Scientist: The target is a histidine kinase from Pseudomonas, and the sequence may be only one domain of it. Target: MSRNNIQQLQGTEAWYSLLQDRAALLANPGAHHSVLITEARKLYSGNTIDRDELSDMLEQADGALSYAVEALLDGHESD
The binder is an antibody Fv, VH paired with VL, each numbered sequentially from its first residue. Starting design: VH: QVKLVQSGAEVKKPGASVKVSCKASGYFFRSLLFAWVRQAPGQGLEWIGEILIYLGETNYAQKFQGRATMTADTSTSTVYMELSSLRSEDTAVYYCARVYSSIAYLGVWGQGTTVTVSS VL: DIQMTQSPSSLSASVGDRVTITCQASQDIDKNLNWYQQKPGKAPKLLIYYAELLQSGVPSRFSGSGSGTDYTFTISSLQPEDIATYYCQQSISDSYTFGGGTKVEIK

In silico complex, binder last:
């Protein structure tokens, strides 16, 4: 495995760690979503990921936003 | 995923108002962003504005600022667009569409509502 | 506002022809550009987003490319069901704008 392959795996892995950071996501869903989008686009522009990976990552970021909004609003409604 | 069903055709006189509805079927309505786009007969597409449901935030094209009002009713999963002080040039098909927030594209469209403004 | 200049306004081509439509933005839009197909009497349908990503269910004969201010939409082999008007739309600003449209017909 070349050093470029190792670097690519680390960059994508860092992005999925951001996606899975539920504390940051719930603290500010809109801001965290914007970071996820920006970082995915950087990986694409840098050729770390291809078109299909970018598409999948953007869908996952939108799903994370939806989850966080519903979780926060349901918590407030129970108050 | 999300299906959008709009209210029926309207005929109005100049100076009146019209309120078009767009009912969304699907989960996560409160996290969604909706846009309104119109198309006059034989013309292209014109963006009117958008509404982000859970914040209630709206953003209108400058041309429609002060005349367009977008609202939502989460209990019925319905978004509304009201256009006041109607003129004949407001005659158009009005579309609602879901904006996918990650790239701001209009991925799901309603069937359109024809609004006719005539004397 | 970002102005979108779409060319040509109309075209005619034979079945099987390669069709190319262009959009030029008045400033750099960094691939924040989408392509829609609209058939008469129907709502627009998204084909391409982020300049080059194909929407699910869209045939592979449709493609997009470009960067900066210059973007291209291509139908590799025109089919009869591709008769429609095509629109580009920039999504980099909060005030989205559409190109003027390109009407595609079969000769």
């Amino acid at each position: 495995m070349s050093r470029n392959n190792i670097q690519q795996l680390q960059g994508t892995e860092a992005w999925y760690s951001l996606l899975q950071d539920r504390a940051a996501l719930l603290a500010n869903p809109g801001a965290h979503h914007s970071v996820l989008i920006t970082e995915a686009r950087k990986l694409y522009s840098g050729n770390t990921i291809d078109r299909d990976e970018l598409s999948d990552m953007l869908e996952q970021a939108d799903g994370a936003l939806s989850y966080a909004v519903e979780a926060l609003l349901d918590g407030h409604e129970s108050d | 995923q999300v299906k959008l069903v709009q209210s029926g055709a309207e005929v109005k006189k100049p100076g009146a108002s019209v309120k078009v509805s767009c009912k969304a079927s699907g989960y996560f309505f409160r996290s969604l962003l909706f846009a309104w786009v119109r198309q006059a007969p034989g013309q292209g597409l014109e963006w009117i504005g958008e509404i982000l449901i859970y914040l209630g935030e709206t953003n209108y094209a400058q041309k429609f600022q002060g005349r367009a009002t977008m609202t939502a009713d989460t209990s019925t999963s319905t978004v509304y667009m009201e256009l006041s002080s109607l003129r004949s040039e407001d005659t158009a098909v009005y579309y609602c569409a879901r904006v996918y927030s990650s790239i701001a594209y209009l991925g799901v469209w309603g069937q359109g509502t024809t609004v006719t403004v005539s004397s | 506002d970002i102005q979108m200049t779409q060319s040509p306004s109309s075209l005619s081509a034979s079945v099987g022809d390669r069709v190319t439509i262009t959009c030029q933005a008045s400033q750099d839009i960094d691939k924040n550009l989408n392509w829609y197909q609209q058939k008469p009497g129907k709502a627009p349908k998204l084909l391409i987003y982020y300049a080059e990503l194909l929407q699910s269910g869209v045939p592979s004969r449709f493609s997009g490319s470009g960067s900066g201010t210059d973007y291209t939409f291509t139908i590799s082999s025109l089919q009869p069901e591709d008769i429609a008007t095509y629109y580009c739309q920039q999504s980099i600003s909060d005030s989205y704008t559409f190109g003027g449209g390109t009407k595609v017909e079969i000769k």
Which part of the target does it sit on?

Colleague: A helical surface. Acidic E70 and D74 lie near S66, V69 and L73, and VH covers that end. I37, D62, L58 and L65 face the VH CDR3 loop, while VL covers R41, Y44, R51, L54 and S55. Both the structures and the rankings are computed, taken from a model's score of the interface, and nothing here has been measured.

Scientist: Start with VH S31H/Y54I/S101R. In the starting design, S31 hydrogen-bonds to target S66 and also packs against V69, Y54 packs on V69, and S101 hydrogen-bonds to D62. Is the target bound less tightly after these substitutions?

Colleague: Yes, much less tightly, by the prediction, so the starting design remains the baseline. The model finds no trustworthy pose, so there are no new contacts to read. Three substitutions came together, and the result can't be pinned on any one.

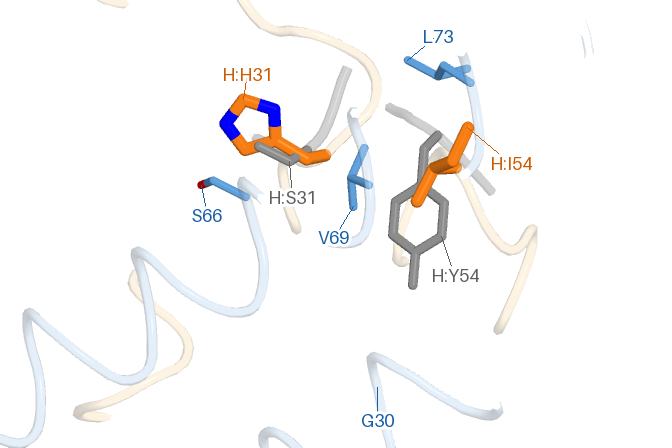
VH S31H and Y54I near target G30, S66, V69 and L73, with the old side chains gray, the new ones orange and the target's residues blue. These views use one predicted model apiece and draw its polar contacts as dashes; only those that persist from model to model count as bonds in the text.

Scientist: Now S101H alone in VH, replacing the serine that hydrogen-bonds to D62. Relative to the baseline, is this variant a tighter or a looser binder?

Colleague: Tighter, in the model's ranking, and it becomes the new baseline. H101 gives up the bond to D62 and packs on L65 instead. A likely reason is that the larger imidazole ring covers greasy surface that serine is too small to reach.

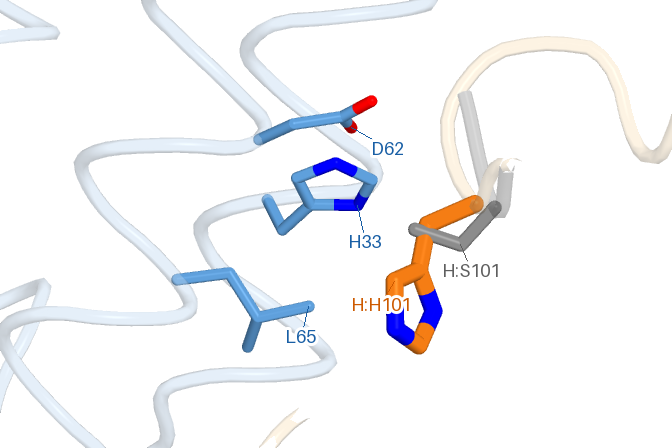
VH S101H, with target H33, D62 and L65.

Scientist: Next is VH R30T. R30, in CDR1, forms salt bridges with E70 and D74 and packs on L73. Does the substitution make this a weaker binder?

Colleague: Yes, far weaker, as predicted, and the baseline stands. The pose is no longer reliable. Threonine has no charge to offer two acidic residues, which probably explains much of the loss.

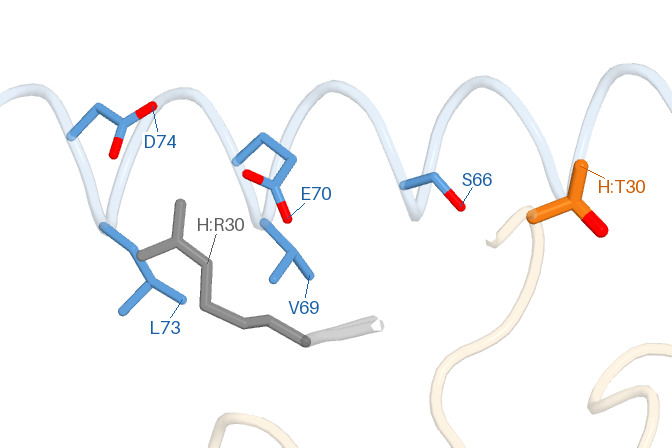
VH R30T laid onto the earlier design's pose, with target S66, V69, E70, L73 and D74.

Scientist: What about R30Q? Glutamine is longer than threonine and polar, though neutral. Is the target bound less tightly than with arginine?

Colleague: Yes, the model expects much less tight binding, and R30 stays. Again no dependable pose emerges. Since a long polar side chain fares no better than a short one, the positive charge itself seems to be what matters.

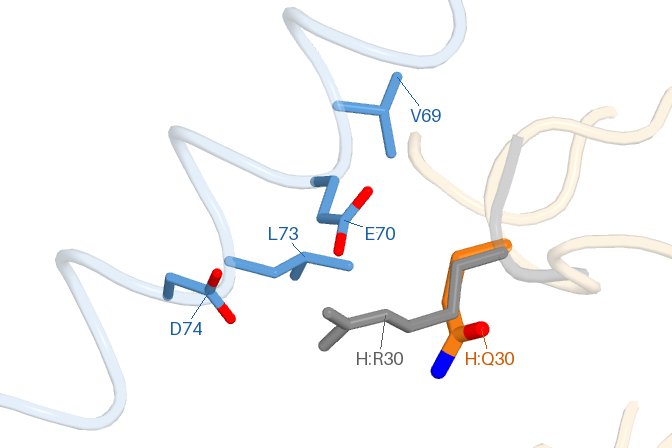
VH R30Q, with target V69, E70, L73 and D74.

Scientist: Then a triple variant: H101F in VH with N32W/E52I in VL. H101 packs on L65, N32 only grazes R41, and E52 hydrogen-bonds to Y44 and packs against it. Tighter or looser than the baseline?

Colleague: Looser by a wide margin, according to the prediction, so none of the three is kept. The model can't place this variant convincingly. All three add hydrophobic character, and E52I also removes a charge, but the result doesn't show which substitution does the harm.

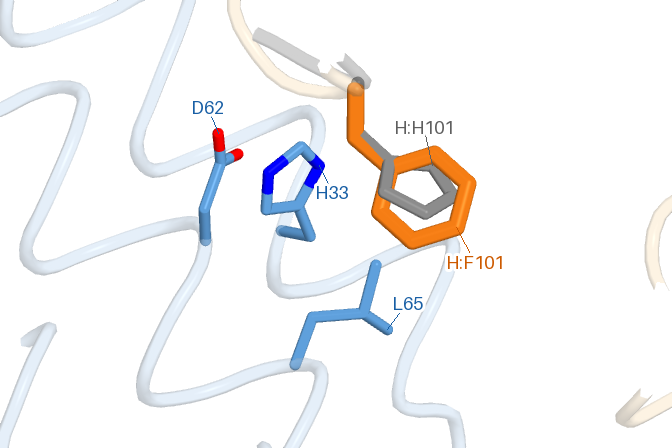
VH H101F laid onto the earlier design's pose, with target H33, D62 and L65.

Scientist: Take VH Y54M by itself. Y54, in CDR2, packs on V69. Does methionine weaken the binder?

Colleague: Yes, it is predicted to be weaker, and Y54 stays. M54 still packs on V69, but F28 of VH loses its packing on S66. Perhaps a flexible, narrow side chain is a poorer cover here than a broad aromatic ring.

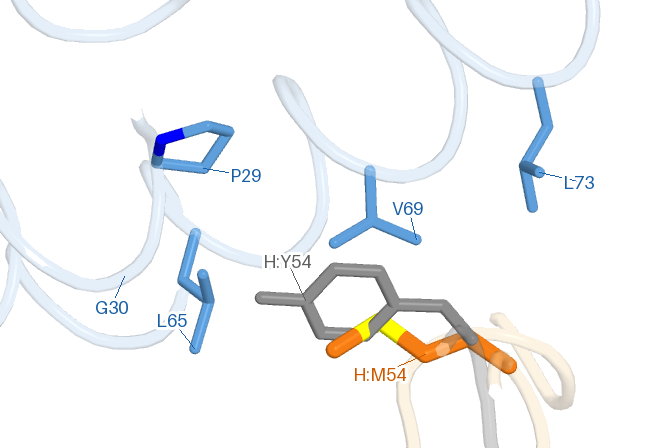
VH Y54M, with target P29, G30, L65, V69 and L73.

Scientist: Now L32M in VH CDR1. L32 has no steady contact with the target. Is the target bound less tightly?

Colleague: No, more tightly, in the model's estimate, and M32 joins the baseline. It makes no steady target contact either, so the contacts don't explain the gain. Any effect would have to be indirect.

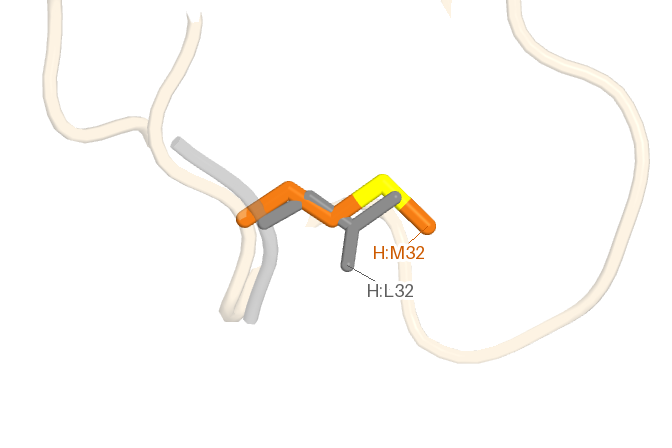
VH L32M, with no target residue close enough to be drawn.

Scientist: Y100M is in VH CDR3, where Y100 just brushes D62. Is that variant a tighter or a looser binder?

Colleague: Neither; predicted affinity matches the baseline, which keeps Y100. M100 brushes D62 just as lightly. With so little contact before or after, a swap of side chain has little to change.

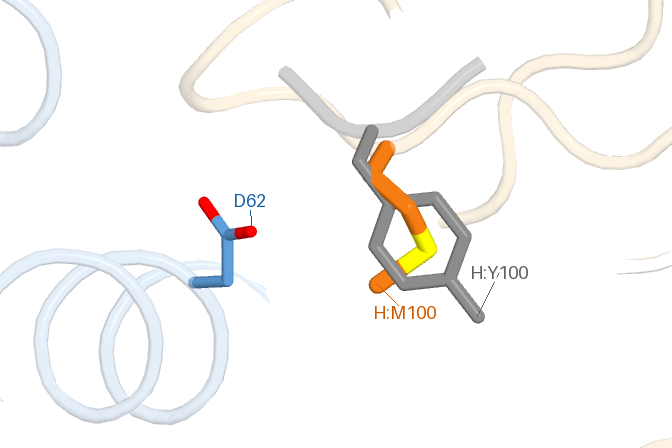
VH Y100M, with target D62.

Scientist: Back to VH S31, which hydrogen-bonds to S66 and packs on S66 and V69. Does S31N make the binder weaker?

Colleague: Yes, much weaker, by the prediction, and S31 is retained. Yet N31 shows the same contacts with S66 and V69. The one listed loss is far away, where Y50 of VL no longer packs on Y44. The contacts don't account for so large a drop, though asparagine's extra bulk may be hard to accommodate.

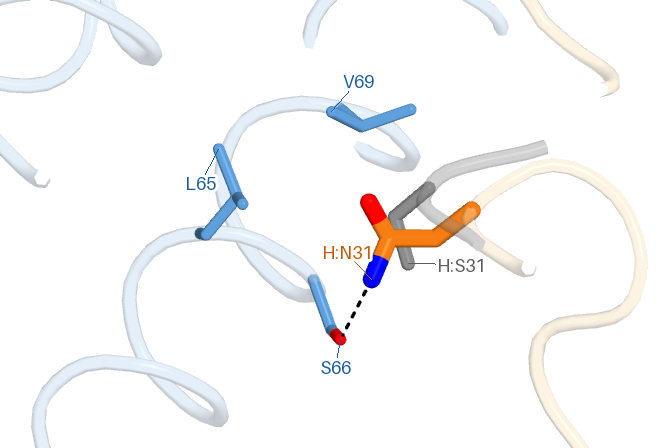
VH S31N, with target L65, S66 and V69.

Scientist: And S31G, which goes smaller instead of larger? Is the target bound less tightly?

Colleague: Yes, far less tightly, the model predicts, so serine stays once more. No solid pose comes back. Glycine has no side chain with which to bond to S66 or pack on V69, a plausible cause.

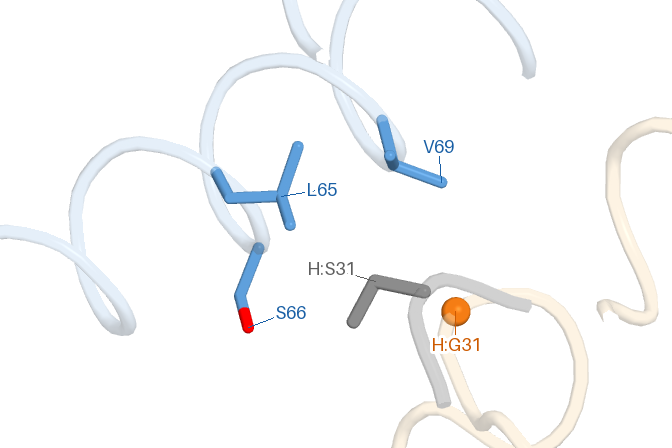
VH S31G, with target L65, S66 and V69.

Scientist: On to VL L53F, in CDR2. L53 packs on R51 and L54. Tighter or looser than the baseline?

Colleague: Much looser, as computed, and L53 is kept. F53 still packs on R51 and L54 and adds Y44, but neighbouring E52 loses its own packing on Y44. The bigger ring may be crowding E52 there, so an extra contact isn't necessarily a gain.

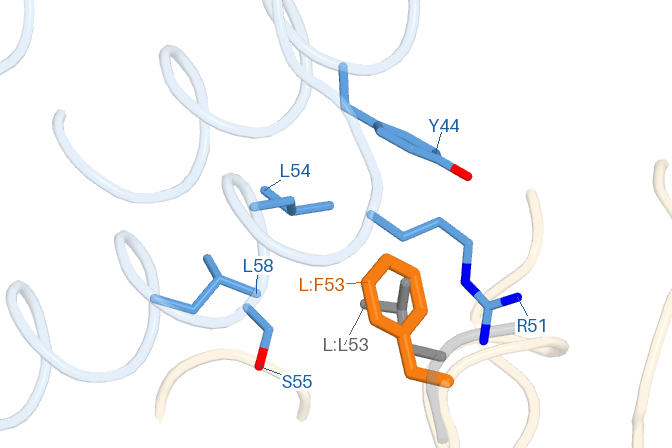
VL L53F, with target Y44, R51, L54, S55 and L58.

Scientist: Consider VL N32F, in CDR1. In the current baseline, N32 hydrogen-bonds to R41. Does losing that polar group weaken the binder?

Colleague: No, the prediction makes it a stronger one, and F32 enters the baseline. The ring packs on R41, and nearby D30 of VL now forms a salt bridge with the same arginine. An aromatic face can sit well against a positively charged side chain, which may be why the trade pays.

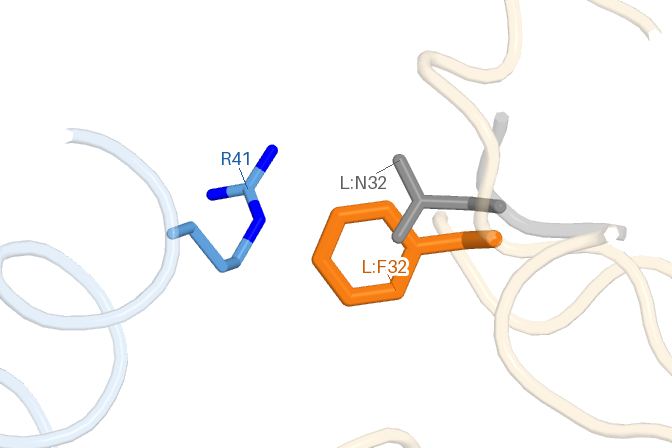
VL N32F, with target R41.

Scientist: Then VL Y49Q. Y49 is a framework residue that hydrogen-bonds to S55. Is the target bound less tightly with glutamine?

Colleague: Yes, less tightly, in the model's view, so Y49 remains. Q49 loses the bond to S55 and has only a glancing touch on L58. Glutamine is polar too, but it probably can't replace the larger tyrosine's reach.

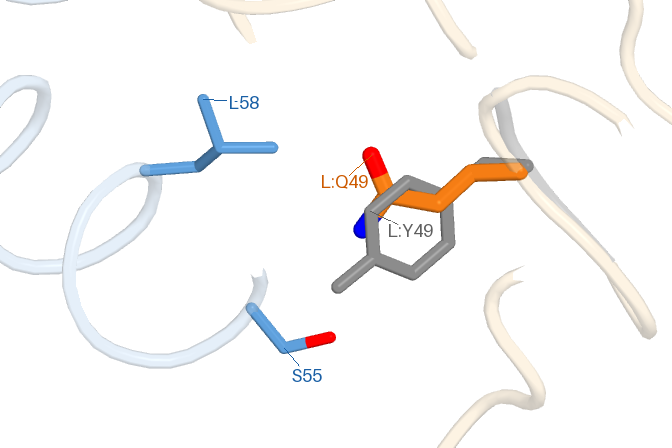
VL Y49Q, with target S55 and L58.

Scientist: VH G107A adds a single methyl group late in CDR3, at a residue with no steady target contact. Tighter or looser?

Colleague: Looser, by the prediction, and G107 stays. A107 doesn't touch the target either, but S102 in the same loop loses its hydrogen bond to D62. Glycine allows backbone shapes that alanine disfavours, so the loop may have shifted.

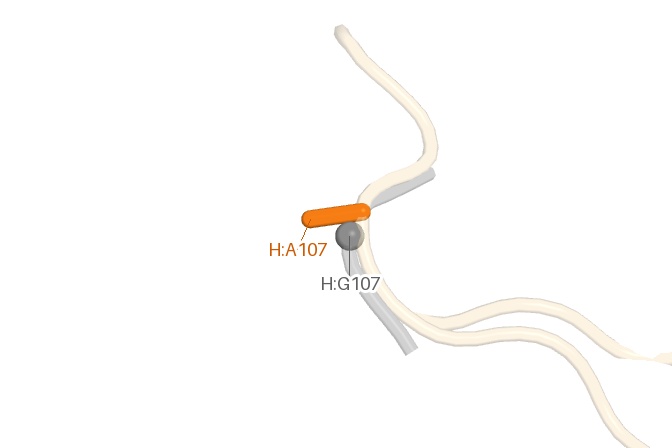
VH G107A, with no target residue close enough to be drawn.

Scientist: VL S95P is similar: a CDR3 residue without steady target contact, changed to a rigid one. Does it weaken the binder?

Colleague: Yes, the model ranks it far weaker, and S95 is kept. P95 makes no steady contact, but the VH side rearranges. Y54 gains a hydrogen bond to the backbone of G30, and H101 moves from L65 to L58, with its own backbone bonding to D62. Meanwhile S102 stops packing on I37 and L58. Proline's rigidity may disturb how the loops sit together.

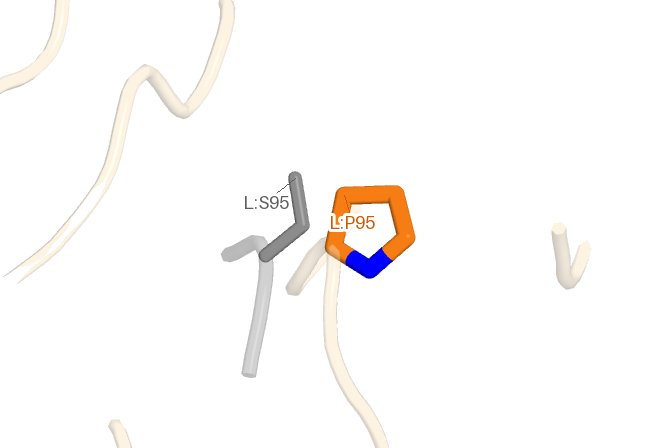
VL S95P, with no target residue close enough to be drawn.

Scientist: Last, F28S/Y100M in VH with Y96R in VL. F28 packs on S66 and E70, Y100 grazes D62, and Y96 has no steady target contact. Is the target bound less tightly?

Colleague: No, more tightly, by the prediction, and all three substitutions are carried forward. S28 hydrogen-bonds to S66 and E70 and still packs on E70, so a small polar residue seems to suit that polar spot. M100 still only grazes D62, and R96 has no steady contact. Y100M was neutral alone on an earlier baseline, but F28S and Y96R were never separated, so the credit stays shared.

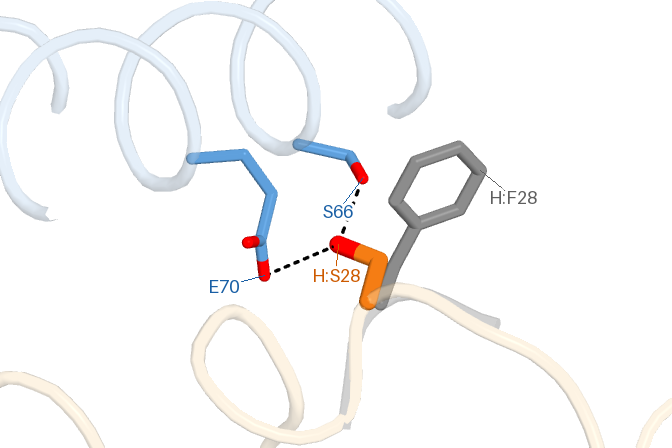
VH F28S, with target S66 and E70.

Scientist: So which design is best overall?

Colleague: This last one, predicted to bind far more tightly than the starting design. It carries F28S/L32M/Y100M/S101H in VH and N32F/Y96R in VL. Final design: VH: QVKLVQSGAEVKKPGASVKVSCKASGYSFRSMLFAWVRQAPGQGLEWIGEILIYLGETNYAQKFQGRATMTADTSTSTVYMELSSLRSEDTAVYYCARVMHSIAYLGVWGQGTTVTVSS VL: DIQMTQSPSSLSASVGDRVTITCQASQDIDKFLNWYQQKPGKAPKLLIYYAELLQSGVPSRFSGSGSGTDYTFTISSLQPEDIATYYCQQSISDSRTFGGGTKVEIK

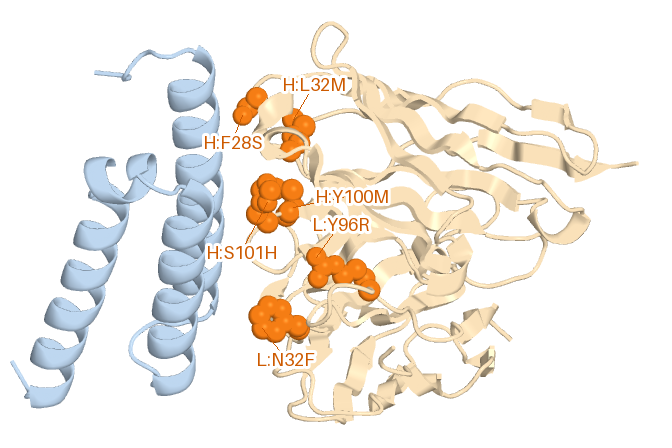
The whole final complex, target pale blue and binder pale orange, with the side chains that differ from the start as orange spheres.

Scientist: What does this target want from a binder?

Colleague: The predictions favor a positive charge at VH 30, facing E70 and D74; neutral T and Q both fail badly. At VH 31 they favor serine, since G and N each fall far behind. VH 54 does better with tyrosine than methionine against V69, and VH 101 prefers histidine to serine, over L65. VH 28 may suit a small polar residue beside S66 and E70, though that rests on a combined variant.

On VL, they favor an aromatic ring at 32 against R41, with D30 close by, tyrosine at 49 for S55, and leucine rather than phenylalanine at 53, against R51 and L54. E52 bonds to Y44 and looks worth keeping, but its replacement was tried only in a failing triple.

What to avoid is neutralizing R30, crowding VL 53, and stiffening the CDR3 loops at VH G107 or VL S95, even though neither residue touches the target. And contacts alone are an incomplete guide: S31N keeps its own and still ranks far worse, while L32M gains with none.